# Side-chain replacements in a nanobody designed against a PadR family regulator

## The starting design and its pose

The starting design was a 114-residue nanobody (VHH) directed at a PadR family transcriptional regulator from Pseudonocardiales. The target sequence may represent a single domain of that protein.

Starting design: QVQLVETGGGLVQPGGSLRLSCTASGFISPYLIMTWYRQAPGKQRELVAVIIGDDGTTNYTDSVRGRFTISRDNTKNMVYLQMNSLKPEDTAVYYCNVVIFNSWGQGTQVTVSS

Target: MTVQTQAVLHALLADPTAELYGLEIAERTNLLPGSTYPILTRLLEAGWIQDRWEEVDPHDERRPRRRYYRLTEDGAASAREALRKTTKSLAESLPLWNATVEGTS

In silico complex, binder last:
Amino acid sequence: MTVQTQAVLHALLADPTAELYGLEIAERTNLLPGSTYPILTRLLEAGWIQDRWEEVDPHDERRPRRRYYRLTEDGAASAREALRKTTKSLAESLPLWNATVEGTS
Amino acid sequence: QVQLVETGGGLVQPGGSLRLSCTASGFISPYLIMTWYRQAPGKQRELVAVIIGDDGTTNYTDSVRGRFTISRDNTKNMVYLQMNSLKPEDTAVYYCNVVIFNSWGQGTQVTVSS
Repeated sequence: MTVQTQAVLHALLADPTAELYGLEIAERTNLLPGSTYPILTRLLEAGWIQDRWEEVDPHDERRPRRRYYRLTEDGAASAREALRKTTKSLAESLPLWNATVEGTS
Repeated sequence: QVQLVETGGGLVQPGGSLRLSCTASGFISPYLIMTWYRQAPGKQRELVAVIIGDDGTTNYTDSVRGRFTISRDNTKNMVYLQMNSLKPEDTAVYYCNVVIFNSWGQGTQVTVSS
């Protein structure tokens, strides 16, 4: 799982009940939209997220409709498990983690 | 883009205490690795404390173990560093960092002096 995919999952898991649109996810993750949408497409295909389109007011539409994304229940569980494994592995590689081994006396 | 602001630094006498705070704009999930670093004049930046995962696992560099405590409040998107029994050697600029986003704040100065 790429760092970019992990960043998107972190953004969605910050509030798993919230709906976020694509540019908002890109902003939160510091990713370009061109990098963000392929990740969202893959997560949709895997069933980890679902989408909906913003309801349009035909009398007051002055901007493009937003496509909102949110975690599915199964997707949230899968994302949590994947991130726990990756985060634990990364933490174990930090100098402080290794420093506790040096503290033996 | 995640933005970090450190606060709580200042001048304190040896043996004193300070509590540093790190506020994250757009900060997101309890699964992130959050760290505190410090940099004393003329020295390299060193990792001081880390908090990881939703279980709150922590670790510290040996020189601060037992004196400093890292914690987070997920409801406020805040990370703290409680610094007790401060020594002149703890004088440094302290930085908060979110590892996966490579995000740093401007730092907060801590000075421990008589």

All structures and binding outcomes described here were computed, and none was measured. Residues are numbered sequentially along each chain, without an antibody numbering scheme.

The nanobody lay across a largely helical surface. In CDR1, Ser29 and Leu32 rested against target His10, Tyr31 reached target Leu13, Arg80 and Arg84, and Ile33 met target Thr87, Leu90 and Ala91. In CDR2, Asp54 formed a salt bridge with target Arg84, while Ile52, Thr57 and Asn59 gathered around target Trp97. In CDR3, Ile100 and Phe101 touched target Gln6 and Ala7, respectively. The framework contributed Leu47, beside target Leu96, and a backbone hydrogen bond from Gln1 to target Glu27.

Each step was made on the best design up to that point, termed the parent sequence, and was compared with it.

## Contacts across the three CDRs

In step 1, the variant combining Tyr31 to Gln and Asp54 to Thr showed reduced predicted binding. Both original residues had engaged target Arg84, Tyr31 through packing and a hydrogen bond and Asp54 through its charge. The variant could not be placed reliably on the target. Losing an aromatic ring and a carboxylate around one arginine was a plausible cause, although the two effects could not be separated.

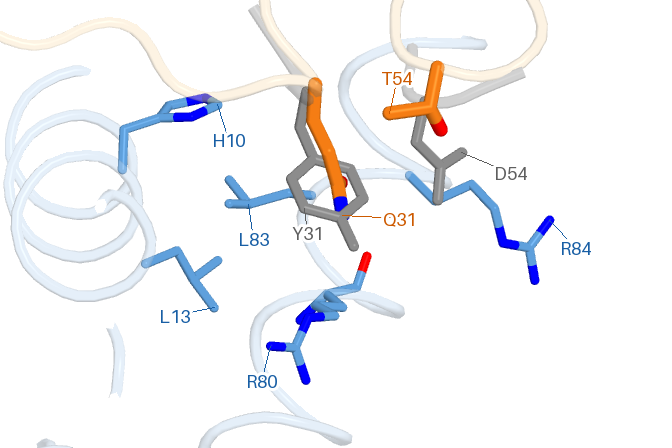
Tyr31 to Gln and Asp54 to Thr near target Leu13, Arg80 and Arg84, with old side chains in gray, new ones in orange and target residues in blue. Only one of the repeated predictions is pictured each time, with dashes for its possible hydrogen bonds; the discussion ignores those that don't recur across predictions.

For modelled binding, Asn59 to Val together with Ile100 to His was harmful in step 2. Asn59 had hydrogen-bonded to the backbone of target Leu96 and lain against Trp97, while Ile100 had touched target Gln6. No dependable pose emerged. A valine side chain cannot form that hydrogen bond, and histidine is more polar than isoleucine, so either replacement may have contributed.

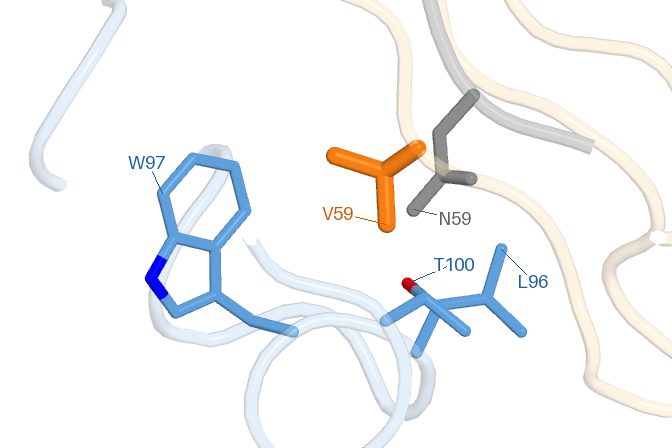
Asn59 to Val beside target Leu96, Trp97 and Thr100.

Given Ser29 to Thr and Ile33 to Leu in step 3, binding was expected to improve, and this variant became the parent sequence. Binder Thr29 kept the hydrogen bond and packing with target His10 and also reached Leu13 and Ala14, presumably through its added methyl group. Leu33 met the same target residues as isoleucine had. Nearby, binder Leu47 gained contact with target Leu94, and Ile52 with target Thr87 and Lys88. This step alone did not show which replacement mattered.

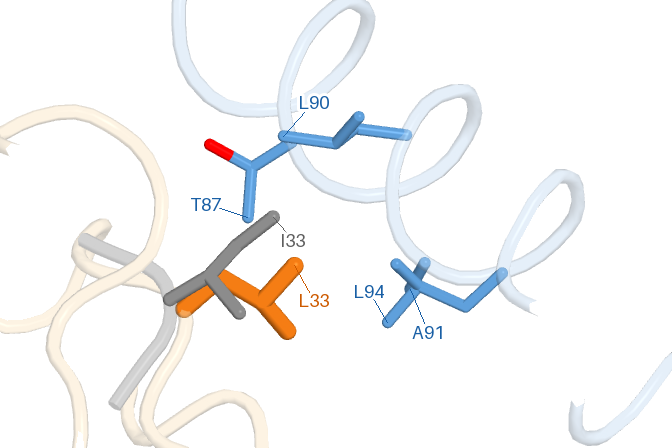
Ile33 to Leu among target Thr87, Leu90, Ala91 and Leu94.

## Aromatic contacts and the surface around target Thr87

The Phe27 to Ser variant of step 4 showed weaker computed binding. In the parent sequence, the phenyl ring lay against target His10, Ala11 and Arg28. With serine, the model found no convincing placement for the nanobody, suggesting that a small polar side chain could not span this patch.

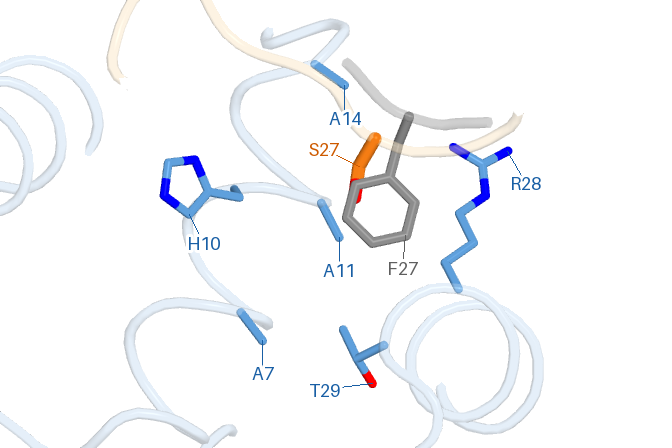
Phe27 to Ser near target His10, Ala11 and Arg28.

For predicted binding, Tyr31 to Glu with Phe101 to Tyr was very harmful in step 5. Tyr31 had lain against target Leu13, Arg80, Leu83 and Arg84, with a hydrogen bond to Arg80, and Phe101 had covered target Ala7 and His10. The variant's pose was uncertain. Glutamate might appear suited to two arginines, but it would probably cover the neighbouring leucines poorly. The new hydroxyl at position 101 may also have carried a cost.

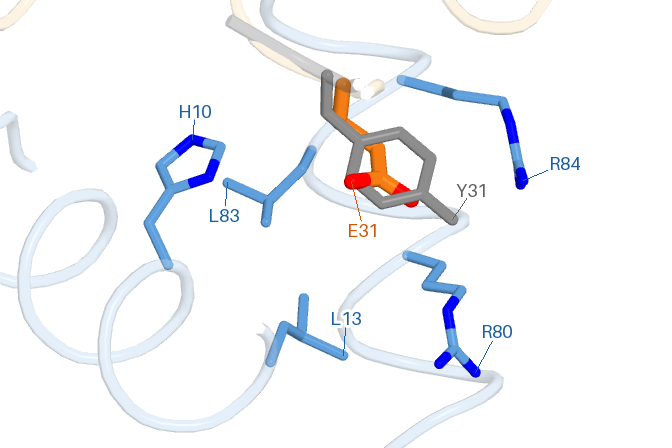
Tyr31 to Glu beside target Leu13, Arg80, Leu83 and Arg84.

Given Ile52 to Thr and Phe101 to Tyr in step 6, the model expected diminished binding. Thr52 kept contact with target Thr87 but no longer reached Lys88 or Ala91. Tyr101 stayed on target Ala7 while exchanging His10 for target Thr29. The nanobody shifted, and binder Asn59 left target Trp97 and hydrogen-bonded to the backbone of Ala91. Both replacements added polarity at packing positions, which may have outweighed the new contacts.

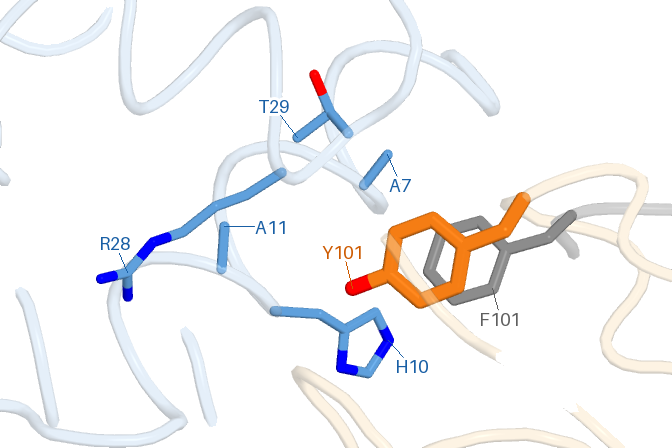
Phe101 to Tyr near target Ala7, His10 and Thr29.

In step 7, the Ile52 to Gln variant showed reduced modelled binding. Glutamine formed a hydrogen bond to target Thr87 but gave up the packing on Lys88 and Ala91. As the pose moved, the backbone hydrogen bond between binder Tyr31 and target Thr87 disappeared, as did the contacts of Val50 with target Leu94 and Asn59 with target Trp97. The new polar bond apparently did not repay these losses.

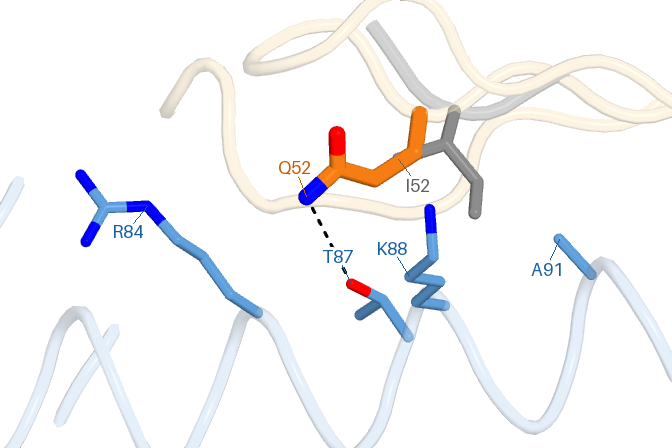
Ile52 to Gln beside target Thr87, Lys88 and Ala91.

For computed binding, Tyr31 to Gly was detrimental in step 8. The backbone hydrogen bond to target Thr87 survived, but the ring's contacts with Leu13, Arg80, Leu83 and Arg84 were gone. The nanobody moved, and binder Asp54 no longer packed against target Arg84. This single replacement indicated that the tyrosine side chain contributed beyond what its backbone supplied.

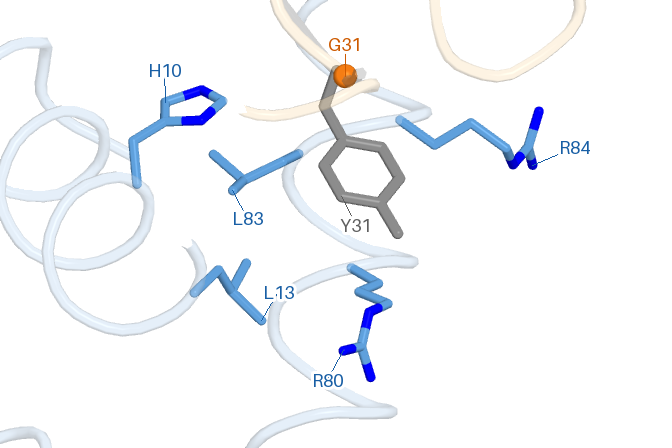
Tyr31 to Gly near target Leu13, Arg80, Leu83 and Arg84.

## The charged edge of CDR2 and the flank of target His10

Given Asp55 to Asn in step 9, weaker binding was expected. In the parent sequence, Asp55 formed a salt bridge with target Lys88. Asparagine made no persistent contact, and the shifted pose separated binder Asn59 from target Trp97. Because the two side chains are nearly equal in size, loss of the negative charge was the likeliest explanation.

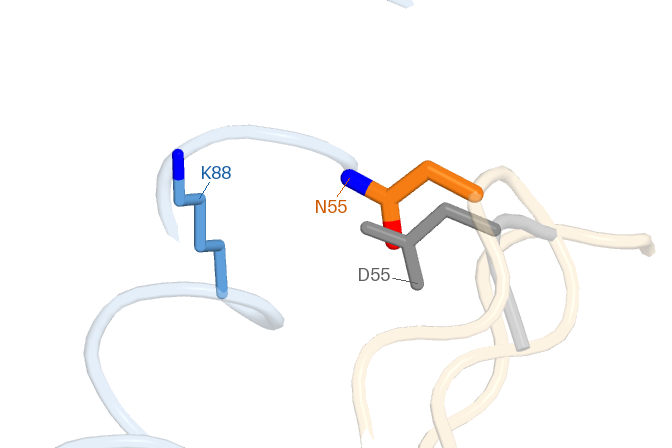
Asp55 to Asn beside target Lys88.

The step 10 variant, carrying Thr29 to Tyr and Asp54 to Pro, showed greatly reduced predicted binding. Binder Thr29 had hydrogen-bonded to target His10 and touched Leu13 and Ala14, while Asp54 had paired with target Arg84. No reliable complex was obtained. Tyrosine may have been too large for the threonine site, and proline both removed a charge and could have distorted the loop.

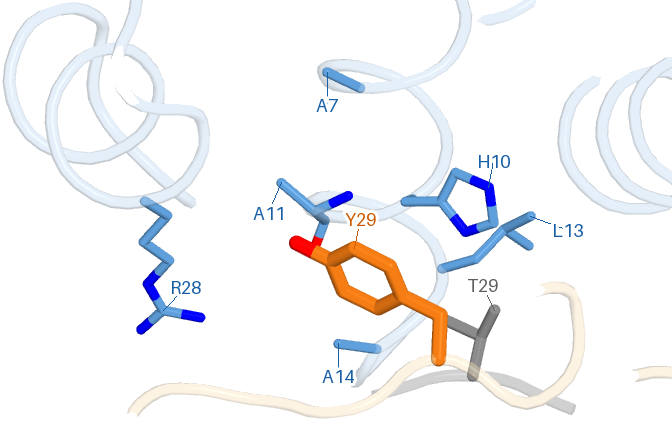
Binder Thr29 to Tyr near target His10, Leu13 and Ala14.

## The hydrophobic patches at target Leu90 and Ala7

For modelled binding, Leu33 to Lys with Asn59 to Ile was strongly harmful in step 11. Leu33 had sat against target Thr87, Leu90 and Ala91, and Asn59 against target Leu96 and Trp97. The model could not position this variant with confidence. A charge on the mostly nonpolar surface around Leu90 was a likely penalty, though the replacement at position 59 may have shared responsibility.

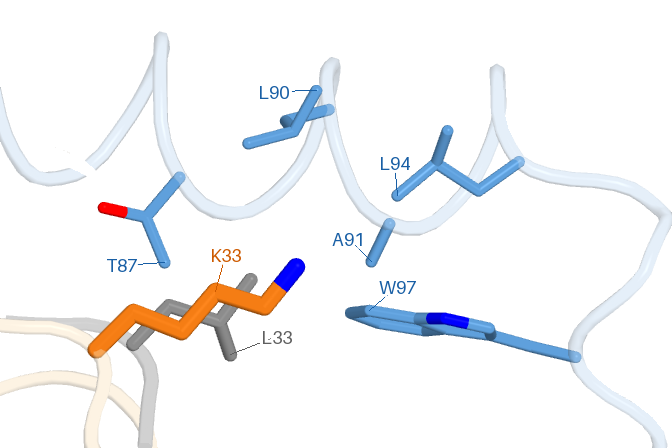
Leu33 to Lys among target Thr87, Leu90, Ala91 and Leu94.

Given Phe101 to Leu in step 12, the model anticipated diminished binding. The phenyl ring had rested on target Ala7 and His10, and the leucine variant had no well-defined pose. Hydrophobicity alone therefore seemed insufficient here, and the size or flat shape of the ring probably mattered.

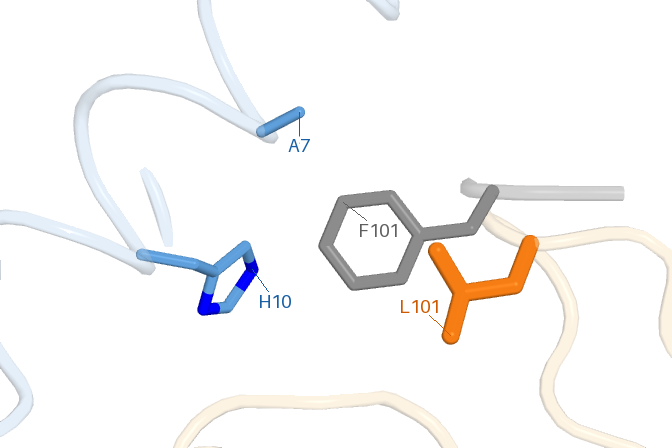
Phe101 to Leu beside target Ala7 and His10.

In step 13, the Leu33 to Gly variant showed lower predicted binding. Glycine made a backbone hydrogen bond to target Thr87 but had no side chain to lay on Leu90 or Ala91. The nanobody settled differently, gaining some contacts while losing others, including the hydrogen bond from binder Thr29 to target His10. Leucine may thus have helped hold CDR1 in register.

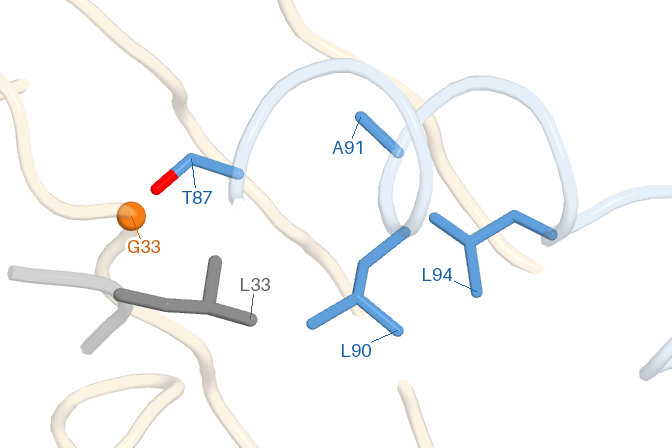
Leu33 to Gly near target Thr87, Leu90 and Ala91.

For computed binding, Val50 to Pro was beneficial in step 14, and it was carried into the parent sequence. Valine had touched target Leu94, Leu96 and Trp97, whereas proline touched only Leu94 and Trp97. Binder Leu33 also lost its contact with target Thr87. The contacts did not explain the gain, although a more constrained backbone at the start of CDR2 was one possibility.

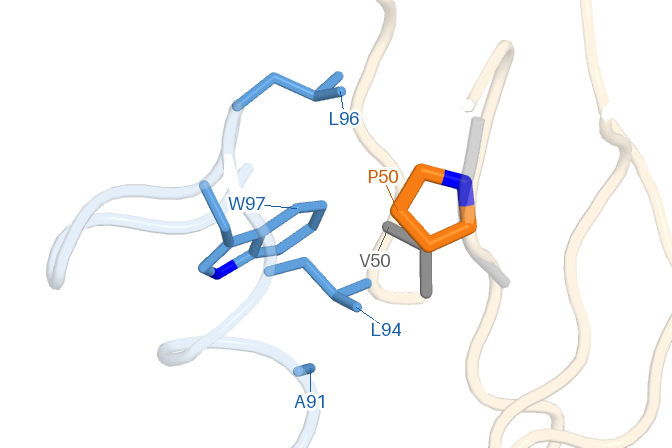
Val50 to Pro beside target Leu94, Leu96 and Trp97.

## CDR1 and its neighbours between target His10 and Ala91

Given Leu32 to Gln in step 15, binding was expected to be much diminished. Glutamine still lay against target His10, as leucine had, but binder Phe27 moved off target His10 and Ala11 and onto Ala14. A polar amide at position 32 may have disturbed the nonpolar packing around the histidine.

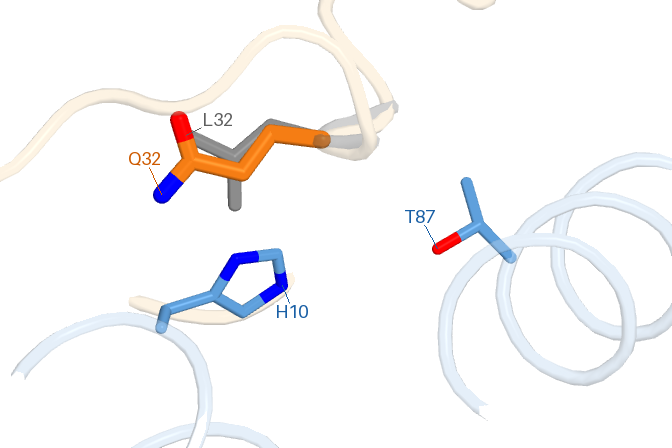
Leu32 to Gln near target His10 and Thr87.

The Phe27 to Gly variant of step 16 showed sharply reduced modelled binding. The ring's contacts with target His10, Ala11 and Arg28 vanished, and glycine formed no lasting contact in their place. Together with the serine variant, this pointed to a need for a large side chain at position 27.

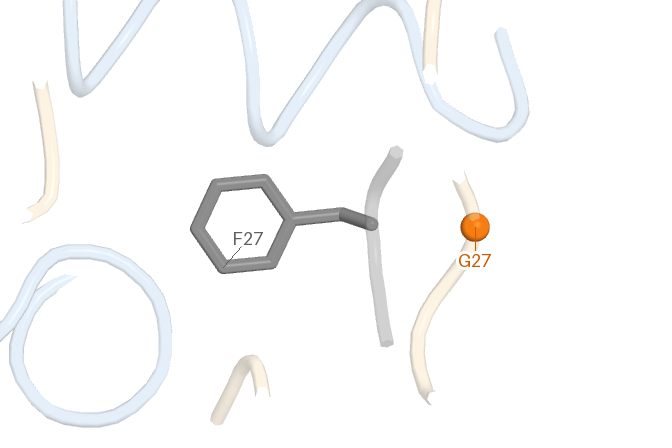
Phe27 to Gly, with the previous binder laid onto the new pose and no target residue close enough to be drawn.

For predicted binding, Leu33 to Ile, which restored the starting residue, was very harmful in step 17. Isoleucine touched target Thr87 and Leu94 in addition to Leu90 and Ala91. Elsewhere, however, binder Phe27 exchanged target His10 for Ala14, and binder Thr29 lost Ala14. Branching next to the backbone may have displaced the rest of CDR1. The result suggested that leucine had contributed in step 3, although the parent sequence now also contained Pro50.

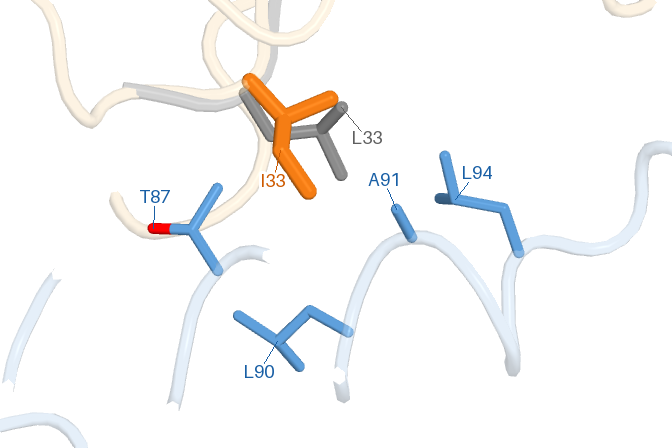
Leu33 to Ile among target Thr87, Leu90, Ala91 and Leu94.

Given Thr29 to Asp and Ile52 to Tyr in step 18, the model expected weaker binding. Asp29 retained the hydrogen bond and packing with target His10 but lost Leu13 and Ala14. Tyr52 reached target Lys88 and Ala91 as well as Thr87, the only partner of Ile52 in this parent sequence. Either the lost nonpolar contact at position 29 or the added bulk at position 52 could have been responsible.

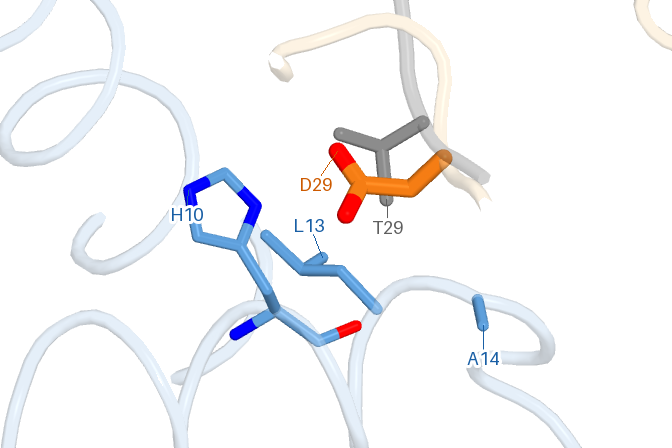
Binder Thr29 to Asp beside target His10, Leu13 and Ala14.

## CDR3 at the target's N-terminal helix

In step 19, the Ile100 to Leu variant showed improved predicted binding and became the parent sequence. Leucine met target Val3 and Gln6, just as isoleucine had, while binder Phe27 gained contact with target Thr29. The unchanged partners at position 100 offered no direct explanation, but moving the branch point outward may have allowed a closer fit.

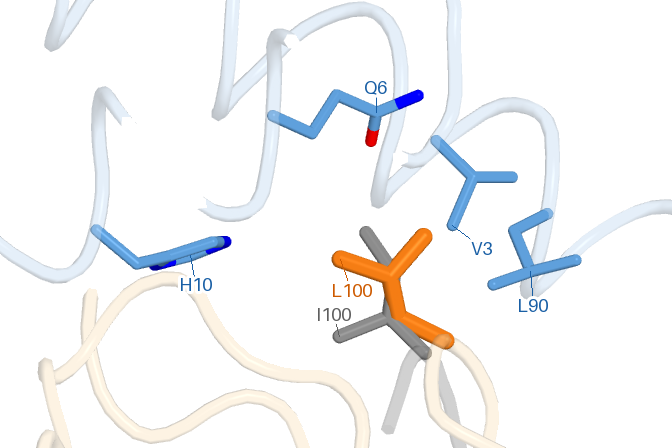
Ile100 to Leu near target Val3, Gln6, His10 and Leu90.

## The whole interface

The best design came from step 19 and carried Ser29 to Thr, Ile33 to Leu, Val50 to Pro and Ile100 to Leu. Its predicted binding was far better than that of the starting design, although the interface was modelled with only moderate confidence.

Final design: QVQLVETGGGLVQPGGSLRLSCTASGFITPYLLMTWYRQAPGKQRELVAPIIGDDGTTNYTDSVRGRFTISRDNTKNMVYLQMNSLKPEDTAVYYCNVVLFNSWGQGTQVTVSS

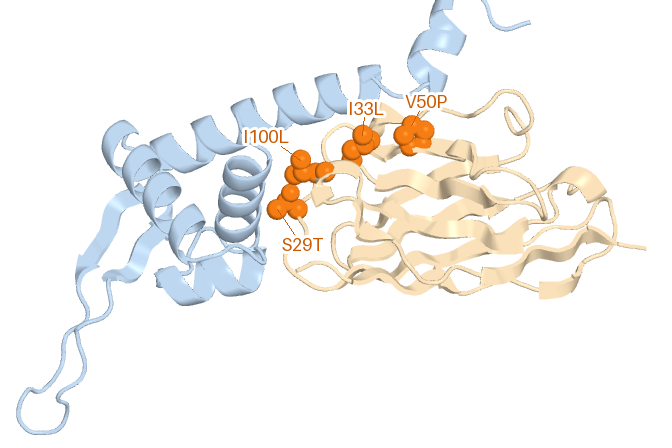
The final complex, with the target in pale blue, the binder in pale orange and the side chains that differ from the starting design as orange spheres.

The predictions favored a binder that surrounded target His10 with mostly nonpolar side chains: phenylalanine at binder positions 27 and 101, leucine at 32, and at 29 a threonine that offered both a hydrogen bond and a methyl group. Along the target helix from Arg80 to Ala91, they favored tyrosine at binder position 31, leucine at 33 and isoleucine at 52. Aspartates at 54 and 55 appeared to suit target Arg84 and Lys88, although Asp54 was never replaced alone and the Asp55 salt bridge was absent from the final model. Proline was preferred to valine at binder position 50, beside target Leu94, and leucine to isoleucine at 100, beside target Val3 and Gln6.

The predictions disfavored removing the rings at binder positions 27, 31 and 101, placing glutamine at 32 or 52, neutralizing Asp55, and exchanging Leu33 for glycine or isoleucine. Extra contacts at a single position were a poor guide, and the favored side chains were those that fitted locally while leaving the packing around target His10 intact.